# Editing an antibody Fv against a MerR family transcriptional regulator

Target, a MerR family transcriptional regulator: METTDFISIERISTHYNIPISFIQNLNEYDLVQFIEVEETVCIYKTEIKEIEKMMRLHYELDINMEGLDAIFNLLNKVDSLKQEVVTLQNKLRLLGDL

Starting Fv: VH: QVQLVQSGAEVKKPGSSVKVSCKASGGTFSSNAAHWVRQAPGQGLEWIGRIQLIMGRTNYNQKFKGRATITADKSTSTAYMELSSLRSEDTAVYYCAREVFEDGKYRFYWGQGTLVTVSS VL: QIQLTQSPSSLSASVGDRVTITCSASSSIPNVYWYQQKPGKAPKAWIYYTKKLESGVPSRFSGSGSGTDYTLTISSLQPEDFATYYCQQLLDYRLTFGGGTKVEIK

A model of the two together, with the target as the first chain:
């Protein structure tokens, strides 16, 4: 099943040639959120890019689920810090003290 | 049938901390996360944060970041929320909610609430 | 971050009226949850997963919607239904609540 907003985990497995068990493990580690649509387990398409990153780390670099969790946490922290830097830079520009 | 039992009501002075507990009992409890939500008198529901139970990863409402600390003890099936630097505005009923993914759906099971009163 | 806007914030209705409460999301969400809260009481889980009734919820209650627009409907309002109703969602590992809709007796 696939719509404009979500895609089934079975279709993801077929498209990327990965086991459904990998996708299920991501959910067990709270690295992806599942939804049920018409009794089919799906994910939101906005999560596809994150799943692609986790597939590459797992299959190309042999990183296990615990490592994926740590990396996901670190990447979220990096994004948060980048936003804080942008915010602080904008405040400094308004003050004219640079 | 999973039941969530929270610790009892507390009266605190401004500037102190409070730690509220939420214990799951009755049956096998498997859950993705434990959430904390509060409701000040006459106000709506406000999310404080969550803890993912398998690895302990946390997410916080920015409003409470730096003051709220959410932890869990898997051996006792208990989640905790500690709020520091209390002010009168923190007077509220504090609820825990356990997020469970079952039968393809997310379900939420709520504790009874814990009244925390902050007064001088 | 996703915002949930409930409408109306309050309403007055008579026993037997059909009541509709809306919950609008700032962007598409997969499902909503509904809670009923009576004065002085804890909120009670009422509807989960958009349209599934919790145990003990009367069949006069229904939920519907998709995308950004969700509704809770009471087909024939009863005296015990006067309460505040909240919607909730959980996308992006956080809970977001609507501001509530207070249903009062006319």
């Amino acid at each position: 099943m696939e719509t404009t907003d979500f895609i089934s985990i079975e279709r993801i497995s077929t498209h990327y040639n990965i086991p459904i068990s990998f996708i299920q493990n991501l959910n067990e580690y709270d690295l992806v959120q599942f939804i049920e649509v018409e009794e089919t387990v799906c994910i939101y398409k906005t999560e596809i890019k994150e799943i692609e990153k986790m597939m590459r780390l797992h299959y190309e670099l042999d990183i296990n689920m615990e490592g994926l969790d740590a990396i996901f946490n670190l990447l979220n922290k990096v994004d948060s810090l980048k936003q804080e830097v942008v915010t602080l830079q904008n405040k400094l520009r308004l003050l004219g003290d640079l | 049938q999973v039941q969530l039992v929270q610790s009892g009501a507390e009266v605190k002075k401004p500037g102190s901390s409070v730690k509220v507990s939420c214990k799951a009992s009755g049956g096998t409890f498997s859950s993705n996360a434990a959430h904390w939500v509060r409701q000040a008198p006459g106000q709506g529901l406000e999310w404080i944060g969550r803890i993912q139970l398998i690895m302990g990863r946390t997410n916080y409402n920015q409003k409470f970041k730096g003051r709220a600390t959410i932890t869990a003890d898997k051996s006792t099936s208990t989640a905790y929320m500690e709020l520091s630097s209390l002010r009168s505005e923190d007077t509220a009923v504090y609820y825990c909610a356990r997020e469970v993914f079952e039968d393809g759906k997310y379900r939420f099971y709520w504790g009874q609430g814990t009244l925390v009163t902050v007064s001088s | 971050q996703i915002q949930l806007t409930q409408s109306p914030s309050s309403l007055s209705a008579s026993v037997g009226d059909r009541v509709t409460i809306t919950c609008s999301a700032s962007s598409s969400i997969p499902n909503v949850y509904w809670y009923q809260q009576k004065p002085g009481k804890a909120p009670k889980a009422w509807i989960y997963y958009t349209k599934k009734l919790e145990s003990g919820v009367p069949s006069r209650f229904s939920g519907s919607g998709s995308g950004t627009d969700y509704t809770l409907t009471i087909s024939s309002l009863q005296p015990e239904d006067f309460a505040t109703y909240y919607c909730q969602q959980l996308l992006d590992y956080r809970l977001t609540f609507g501001g509530g809709t207070k249903v009062e007796i006319k």

Every structure and binding outcome here comes from prediction, not measurement.

## Step 1

L:Leu91 rests against the target's Tyr44. (H: and L: mark the binder's heavy and light chains, each numbered sequentially; target residues have no prefix.) Is methionine in place of L:Leu91 bad news for binding?

Result: No, the prediction is neutral, and the starting Fv remains the working design. Methionine also lies against Tyr44, which suggests that either greasy side chain suits this ring.

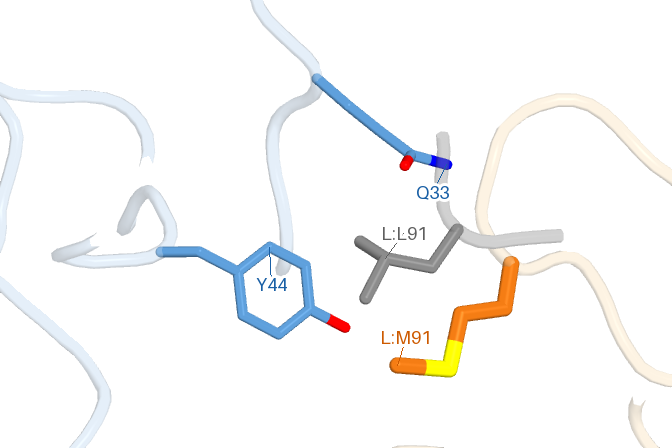
Methionine (orange) in place of L:Leu91 (gray), with target Gln33 and Tyr44 in blue. The close-ups each come from a single predicted structure, whose polar contacts are dashed; only those that persist from model to model count as bonds in the text.

## Step 2

H:Gly104 only grazes Ile35 and Glu36. At a best estimate, does lysine in place of H:Gly104 strengthen, weaken or preserve binding?

Result: It strengthens predicted binding, and the edit is kept. Lysine lies along Glu36 and Val41 and hydrogen-bonds to the Glu39 backbone, while H:Gln52 gains a hydrogen bond to Asp69. A long, positive side chain probably suits this acidic stretch, which glycine could hardly reach.

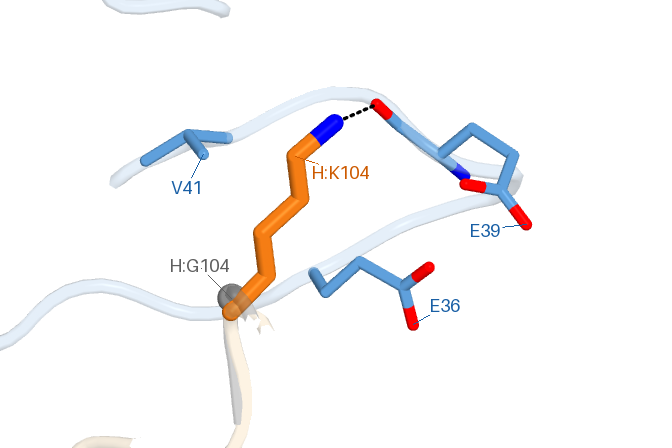
Lysine in place of H:Gly104, with target Glu36, Glu39 and Val41.

## Step 3

L:Tyr93 sits against Asp30 and Gln33 and hydrogen-bonds to the backbone of Leu31 and Val32. Suppose asparagine were put in its place. What would happen to binding?

Result: It is predicted to improve, and asparagine joins the working design. The smaller residue merely brushes Asp30, while H:Tyr106 gains contact with Gln33. These contacts do not readily explain the improvement.

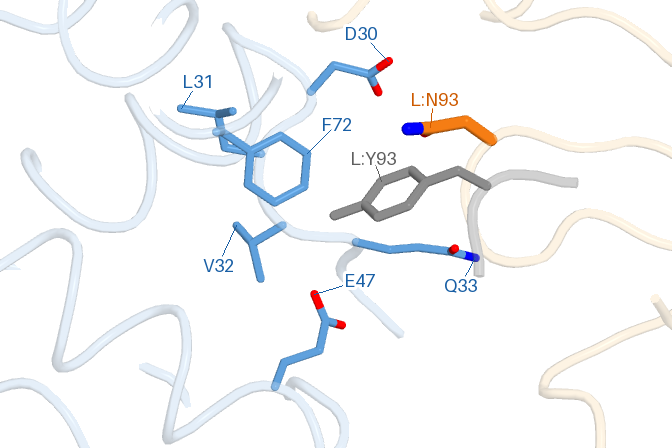
Asparagine in place of L:Tyr93, with target Asp30, Leu31, Val32 and Gln33.

## Step 4

H:Ser31 has no lasting target contact, and L:Leu91 now just skims Gln33. H:Arg57 forms a salt bridge with Asp69, touches Asn73 and hydrogen-bonds to the Tyr29 backbone. Will the target be bound less tightly with phenylalanine in place of H:Ser31, leucine in place of H:Arg57 and phenylalanine in place of L:Leu91?

Result: Yes, less tightly in the prediction, so the edits are dropped. The binder adopts a different pose, with H:Phe31 grazing His15, H:Leu57 lacking a steady partner, and L:Phe91 against the target's Arg56, Leu57 and Leu61. Losing the salt bridge may contribute, but the edits' effects cannot be separated.

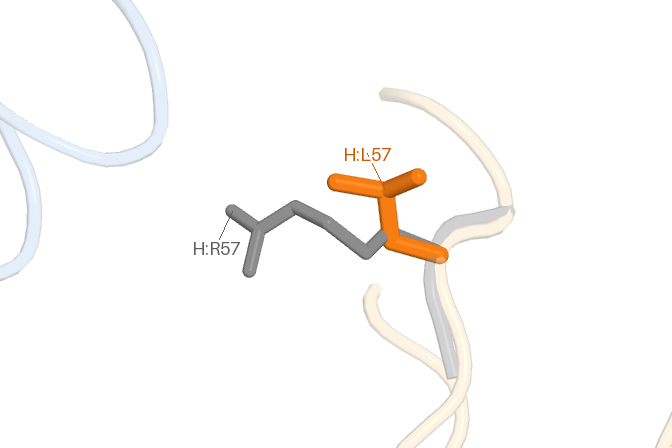
Leucine in place of H:Arg57, with the old binder laid onto the new pose.

## Step 5

H:Ser31 still has no steady partner. H:Lys104 contacts Glu36, Val41 and the Glu39 backbone, and L:Tyr49 leans on Glu36 and hydrogen-bonds to its backbone. Hypothetically, would tyrosine in place of H:Ser31, methionine in place of H:Lys104 and arginine in place of L:Tyr49 make binding worse or better?

Result: Far worse, as modelled, and the working design stands. No reliable pose emerges, so the new contacts are unknown. Disturbing both neighbours of Glu36 together is one possible cause.

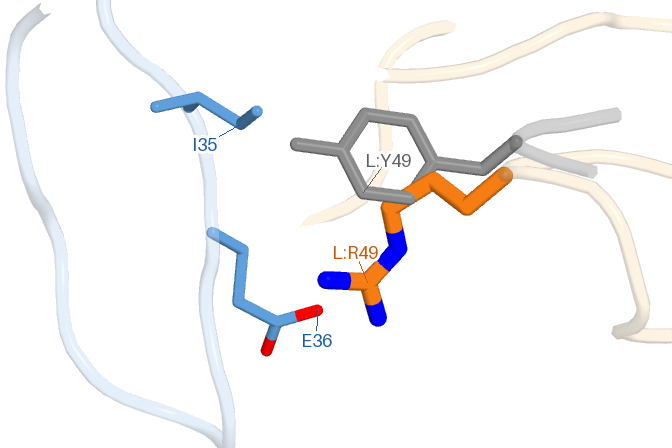
Arginine in place of L:Tyr49, laid onto the earlier design's pose, with target Ile35 and Glu36.

## Step 6

H:Lys105 lies against Glu36 and forms a salt bridge with it. Is arginine in place of H:Lys105 bad news for binding?

Result: No, predicted binding is about the same, and lysine stays. Arginine has no stable target contact, and H:Gln52 and H:Arg57 lose their bonds to the Tyr29 backbone. Other shifts may compensate: H:Asn32 bonds to Asn27, L:Asn31 bonds to the Glu36 backbone, H:Phe101 meets Val41, and H:Glu99 no longer crowds the like-charged Asp30.

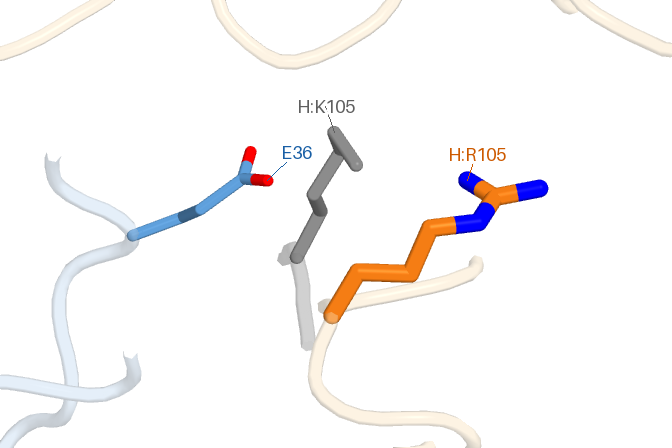
Arginine in place of H:Lys105, with target Glu36.

## Step 7

H:Arg50 forms a salt bridge with Asp30, H:Phe101 rests on Phe34, and H:Lys104 reaches Glu36, Glu39 and Val41. Would leucine in place of H:Arg50, methionine in place of H:Phe101 and arginine in place of H:Lys104 strengthen, weaken or preserve binding?

Result: They weaken it greatly, by the computed estimate, and are discarded. The binder cannot be placed with confidence. Removing a charge pair along with an aromatic contact could explain this, though no single edit can be blamed.

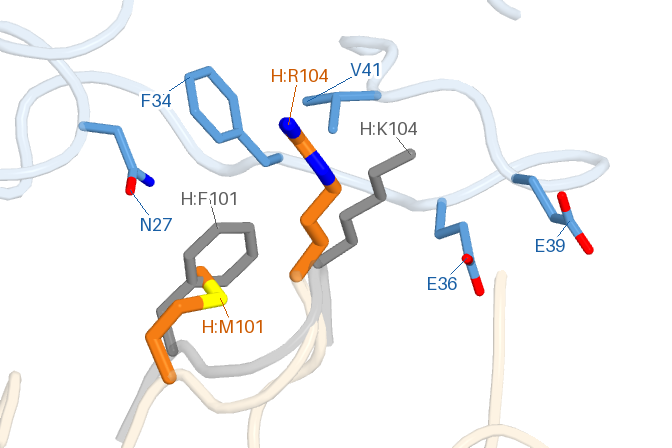
Arginine in place of H:Lys104 and methionine in place of H:Phe101, laid onto the earlier design's pose, with target Phe34, Glu36, Glu39 and Val41.

## Step 8

H:Ile54 touches Glu28 and Tyr29, L:Pro30 nestles against Ile35 and Tyr44, and L:Tyr49 holds Glu36 through packing and a backbone hydrogen bond. Suppose the binder had tryptophan in place of H:Ile54, glycine in place of L:Pro30 and phenylalanine in place of L:Tyr49. What would happen?

Result: Binding is expected to weaken sharply, and none of the edits is kept. There is no trustworthy pose to inspect. Tryptophan's bulk, glycine's flexibility and the missing tyrosine hydroxyl are all plausible contributors.

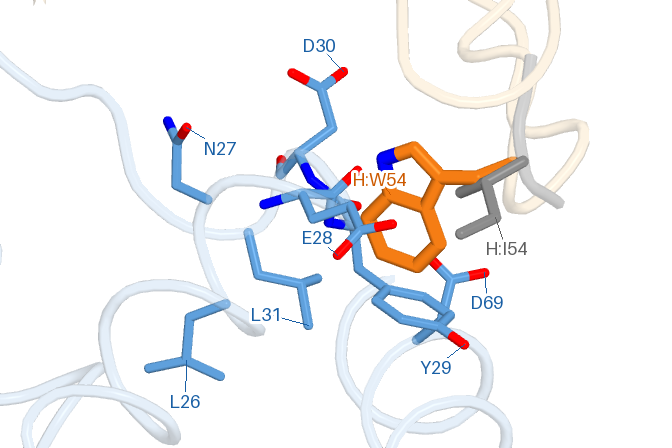
Tryptophan in place of H:Ile54, laid onto the earlier design's pose, with target Asn27, Glu28, Tyr29 and Asp30.

## Step 9

H:Asn32 makes no consistent contact with the target. Will the target be bound less tightly with lysine in place of H:Asn32?

Result: No, more tightly, the prediction says, and lysine is carried forward. It forms a salt bridge with Asp30 and hydrogen-bonds to the Asn27 backbone, although H:Ile54 loses touch with Glu28. Extra reach and positive charge probably let an idle position join H:Arg50 at Asp30.

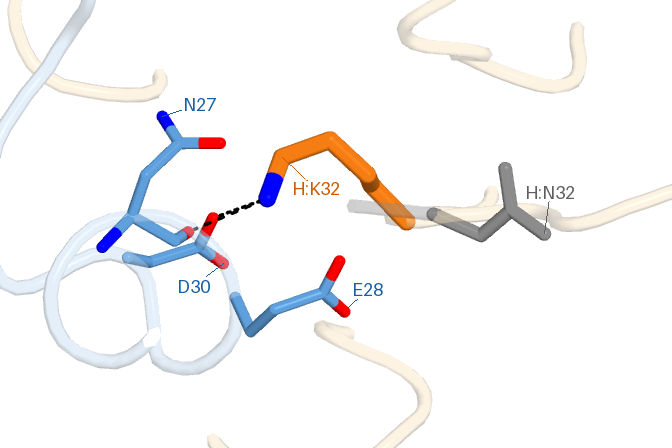
Lysine in place of H:Asn32, with target Asn27, Glu28 and Asp30.

## Step 10

H:Arg57 lies against Asp69 and Asn73, pairing its charge with the aspartate. Hypothetically, would tyrosine in place of H:Arg57 make binding worse or better?

Result: Worse, as computed, so arginine stays. Tyrosine covers Asp69, Ala70 and Asn73, and hydrogen bonds appear from H:Gln52 to Asp69 and from L:Ser28 to Asp5 and Tyr44. These apparently do not repay the lost salt bridge.

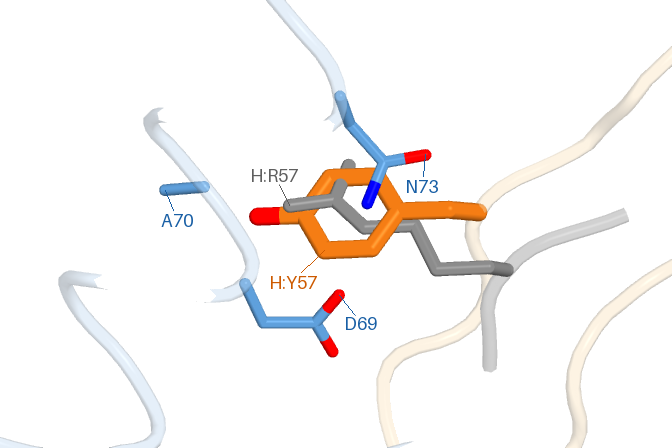
Tyrosine in place of H:Arg57, with target Asp69, Ala70 and Asn73.

## Step 11

H:Arg50 pairs with Asp30, H:Phe101 meets Phe34, and L:Tyr49 touches Glu36 and bonds to its backbone. Is it bad news to put threonine in place of H:Arg50, asparagine in place of H:Phe101 and phenylalanine in place of L:Tyr49?

Result: Yes, predicted binding suffers badly, with no dependable pose, and the working design is unchanged. As in step 7, H:Arg50 and H:Phe101 are lost together. That hints that one or both matter, but neither step isolates them.

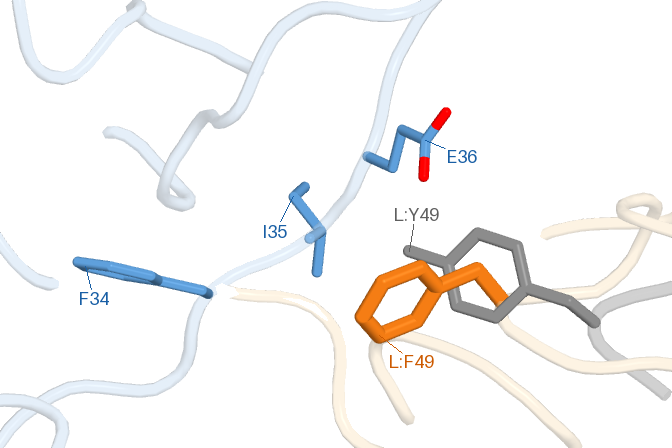
Phenylalanine in place of L:Tyr49, with target Phe34, Ile35 and Glu36.

## Step 12

L:Ser28 makes only glancing contact with Tyr44. At a best estimate, does threonine in place of L:Ser28 strengthen, weaken or preserve binding?

Result: It preserves modelled binding, and serine is retained. Threonine touches Tyr44 just as lightly, so its extra methyl group seems to add little.

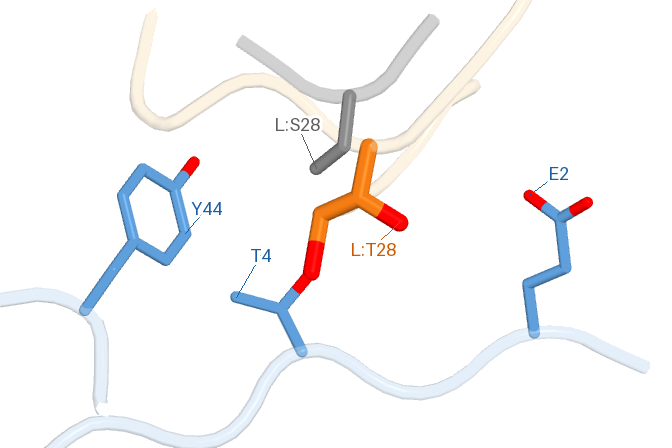
Threonine in place of L:Ser28, with target Glu2, Thr4 and Tyr44.

## Step 13

L:Tyr49 holds Glu36 and its backbone, L:Asp92 bonds to Gln33 through its own backbone, and L:Asn93 brushes Asp30 and Gln33. Suppose the binder had tryptophan in place of L:Tyr49, glycine in place of L:Asp92 and tyrosine in place of L:Asn93. What would happen?

Result: Binding is predicted to improve, and all three enter the working design. L:Trp49 hydrogen-bonds to Glu36 and lies against it and Glu39. L:Gly92 keeps the bond to Gln33, which needs no side chain. L:Tyr93 rests on Asp30 and Gln33 and bonds to the backbone of both and of Val32.

Elsewhere, H:Lys32 settles against Asn27, H:Phe101 meets Val41, and the H:Tyr106 backbone bonds to Glu36. H:Lys104 releases Glu36 and Glu39, and H:Lys105 loses its salt bridge. The aromatic rings may fit better in this combination, but no edit earns the credit alone, especially as asparagine outdoes the same L:Tyr93 in step 3.

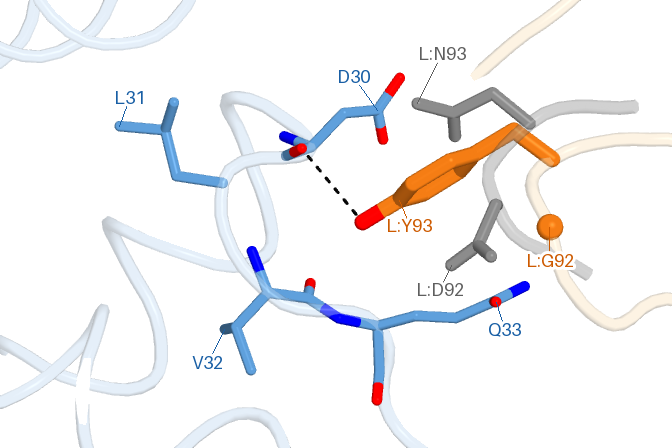
Tyrosine in place of L:Asn93 and glycine in place of L:Asp92, with target Asp30, Leu31, Val32 and Gln33.

## Step 14

L:Leu91 rests against Tyr44. Will the target be bound less tightly with glutamate in place of L:Leu91?

Result: Yes, less tightly as modelled, so leucine stays. Glutamate leaves Tyr44 and only skims Gln33. L:Trp49 gains contact with Glu38 but loses its hydrogen bond to Glu36, and the bonds from L:Gly92 to Gln33 and H:Gln52 to Tyr29 also disappear. A carboxylate is probably a poor partner for an aromatic patch on an already acidic surface.

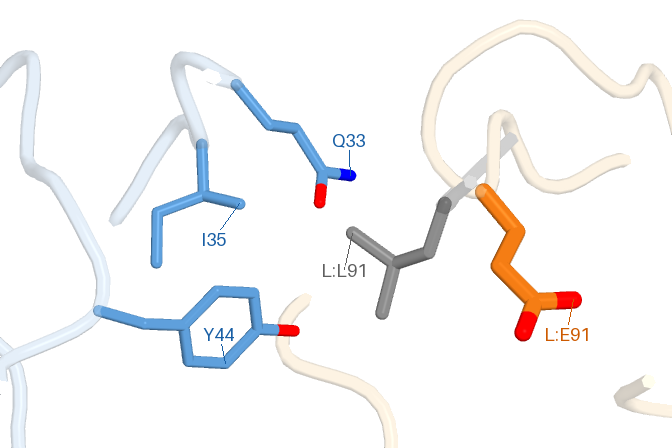
Glutamate in place of L:Leu91, with target Gln33, Ile35 and Tyr44.

## Step 15

H:Arg57 still pairs with Asp69 and touches Asn73. With the light chain now altered, would tyrosine in place of H:Arg57 make binding worse or better?

Result: Far worse, by prediction, and arginine remains. Tyrosine lies against Asp69 and Asn73, while packing is lost between H:Lys32 and Asn27 and between H:Tyr106 and Glu36. Together with step 10, this suggests that a neutral ring cannot replace the positive charge.

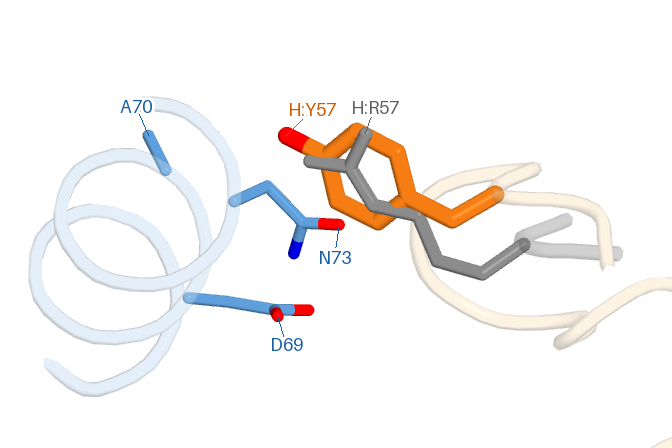
Tyrosine in place of H:Arg57, with target Asp69, Ala70 and Asn73.

## What does this target want from a binder?

The best design comes from step 13 and is predicted to bind far better than the start. It differs by H:Lys32, H:Lys104, L:Trp49 and L:Gly92, with L:Tyr93 restored.

Final Fv: VH: QVQLVQSGAEVKKPGSSVKVSCKASGGTFSSKAAHWVRQAPGQGLEWIGRIQLIMGRTNYNQKFKGRATITADKSTSTAYMELSSLRSEDTAVYYCAREVFEDKKYRFYWGQGTLVTVSS VL: QIQLTQSPSSLSASVGDRVTITCSASSSIPNVYWYQQKPGKAPKAWIYWTKKLESGVPSRFSGSGSGTDYTLTISSLQPEDFATYYCQQLLGYRLTFGGGTKVEIK

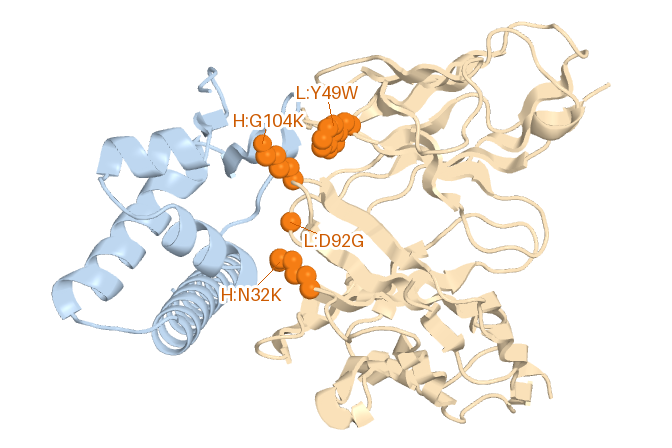
The whole final complex, with the target pale blue, the binder pale orange and side chains that differ from the start as orange spheres.

The predictions favor long, positive side chains facing this acidic surface: H:Lys32 and H:Arg50 at Asp30, H:Arg57 at Asp69, and L:Lys52 at Glu39. Single edits support H:Lys32 and H:Arg57. They also support H:Lys104, although it ends up touching only Val41. Not every salt bridge seems essential, as H:Lys105 shows.

They also favor aromatic and greasy packing: H:Phe101 and H:Tyr106 on Phe34, H:Ile54 and H:Met55 on Tyr29, L:Pro30 on Ile35, and leucine or methionine at L:91 on Tyr44. L:Trp49 and L:Tyr93 combine packing with hydrogen bonding, though their benefit appears only as a set with L:Gly92.

The predictions argue against trading H:Arg57 for a neutral ring, placing an acid at L:91, or replacing several established contact residues at once.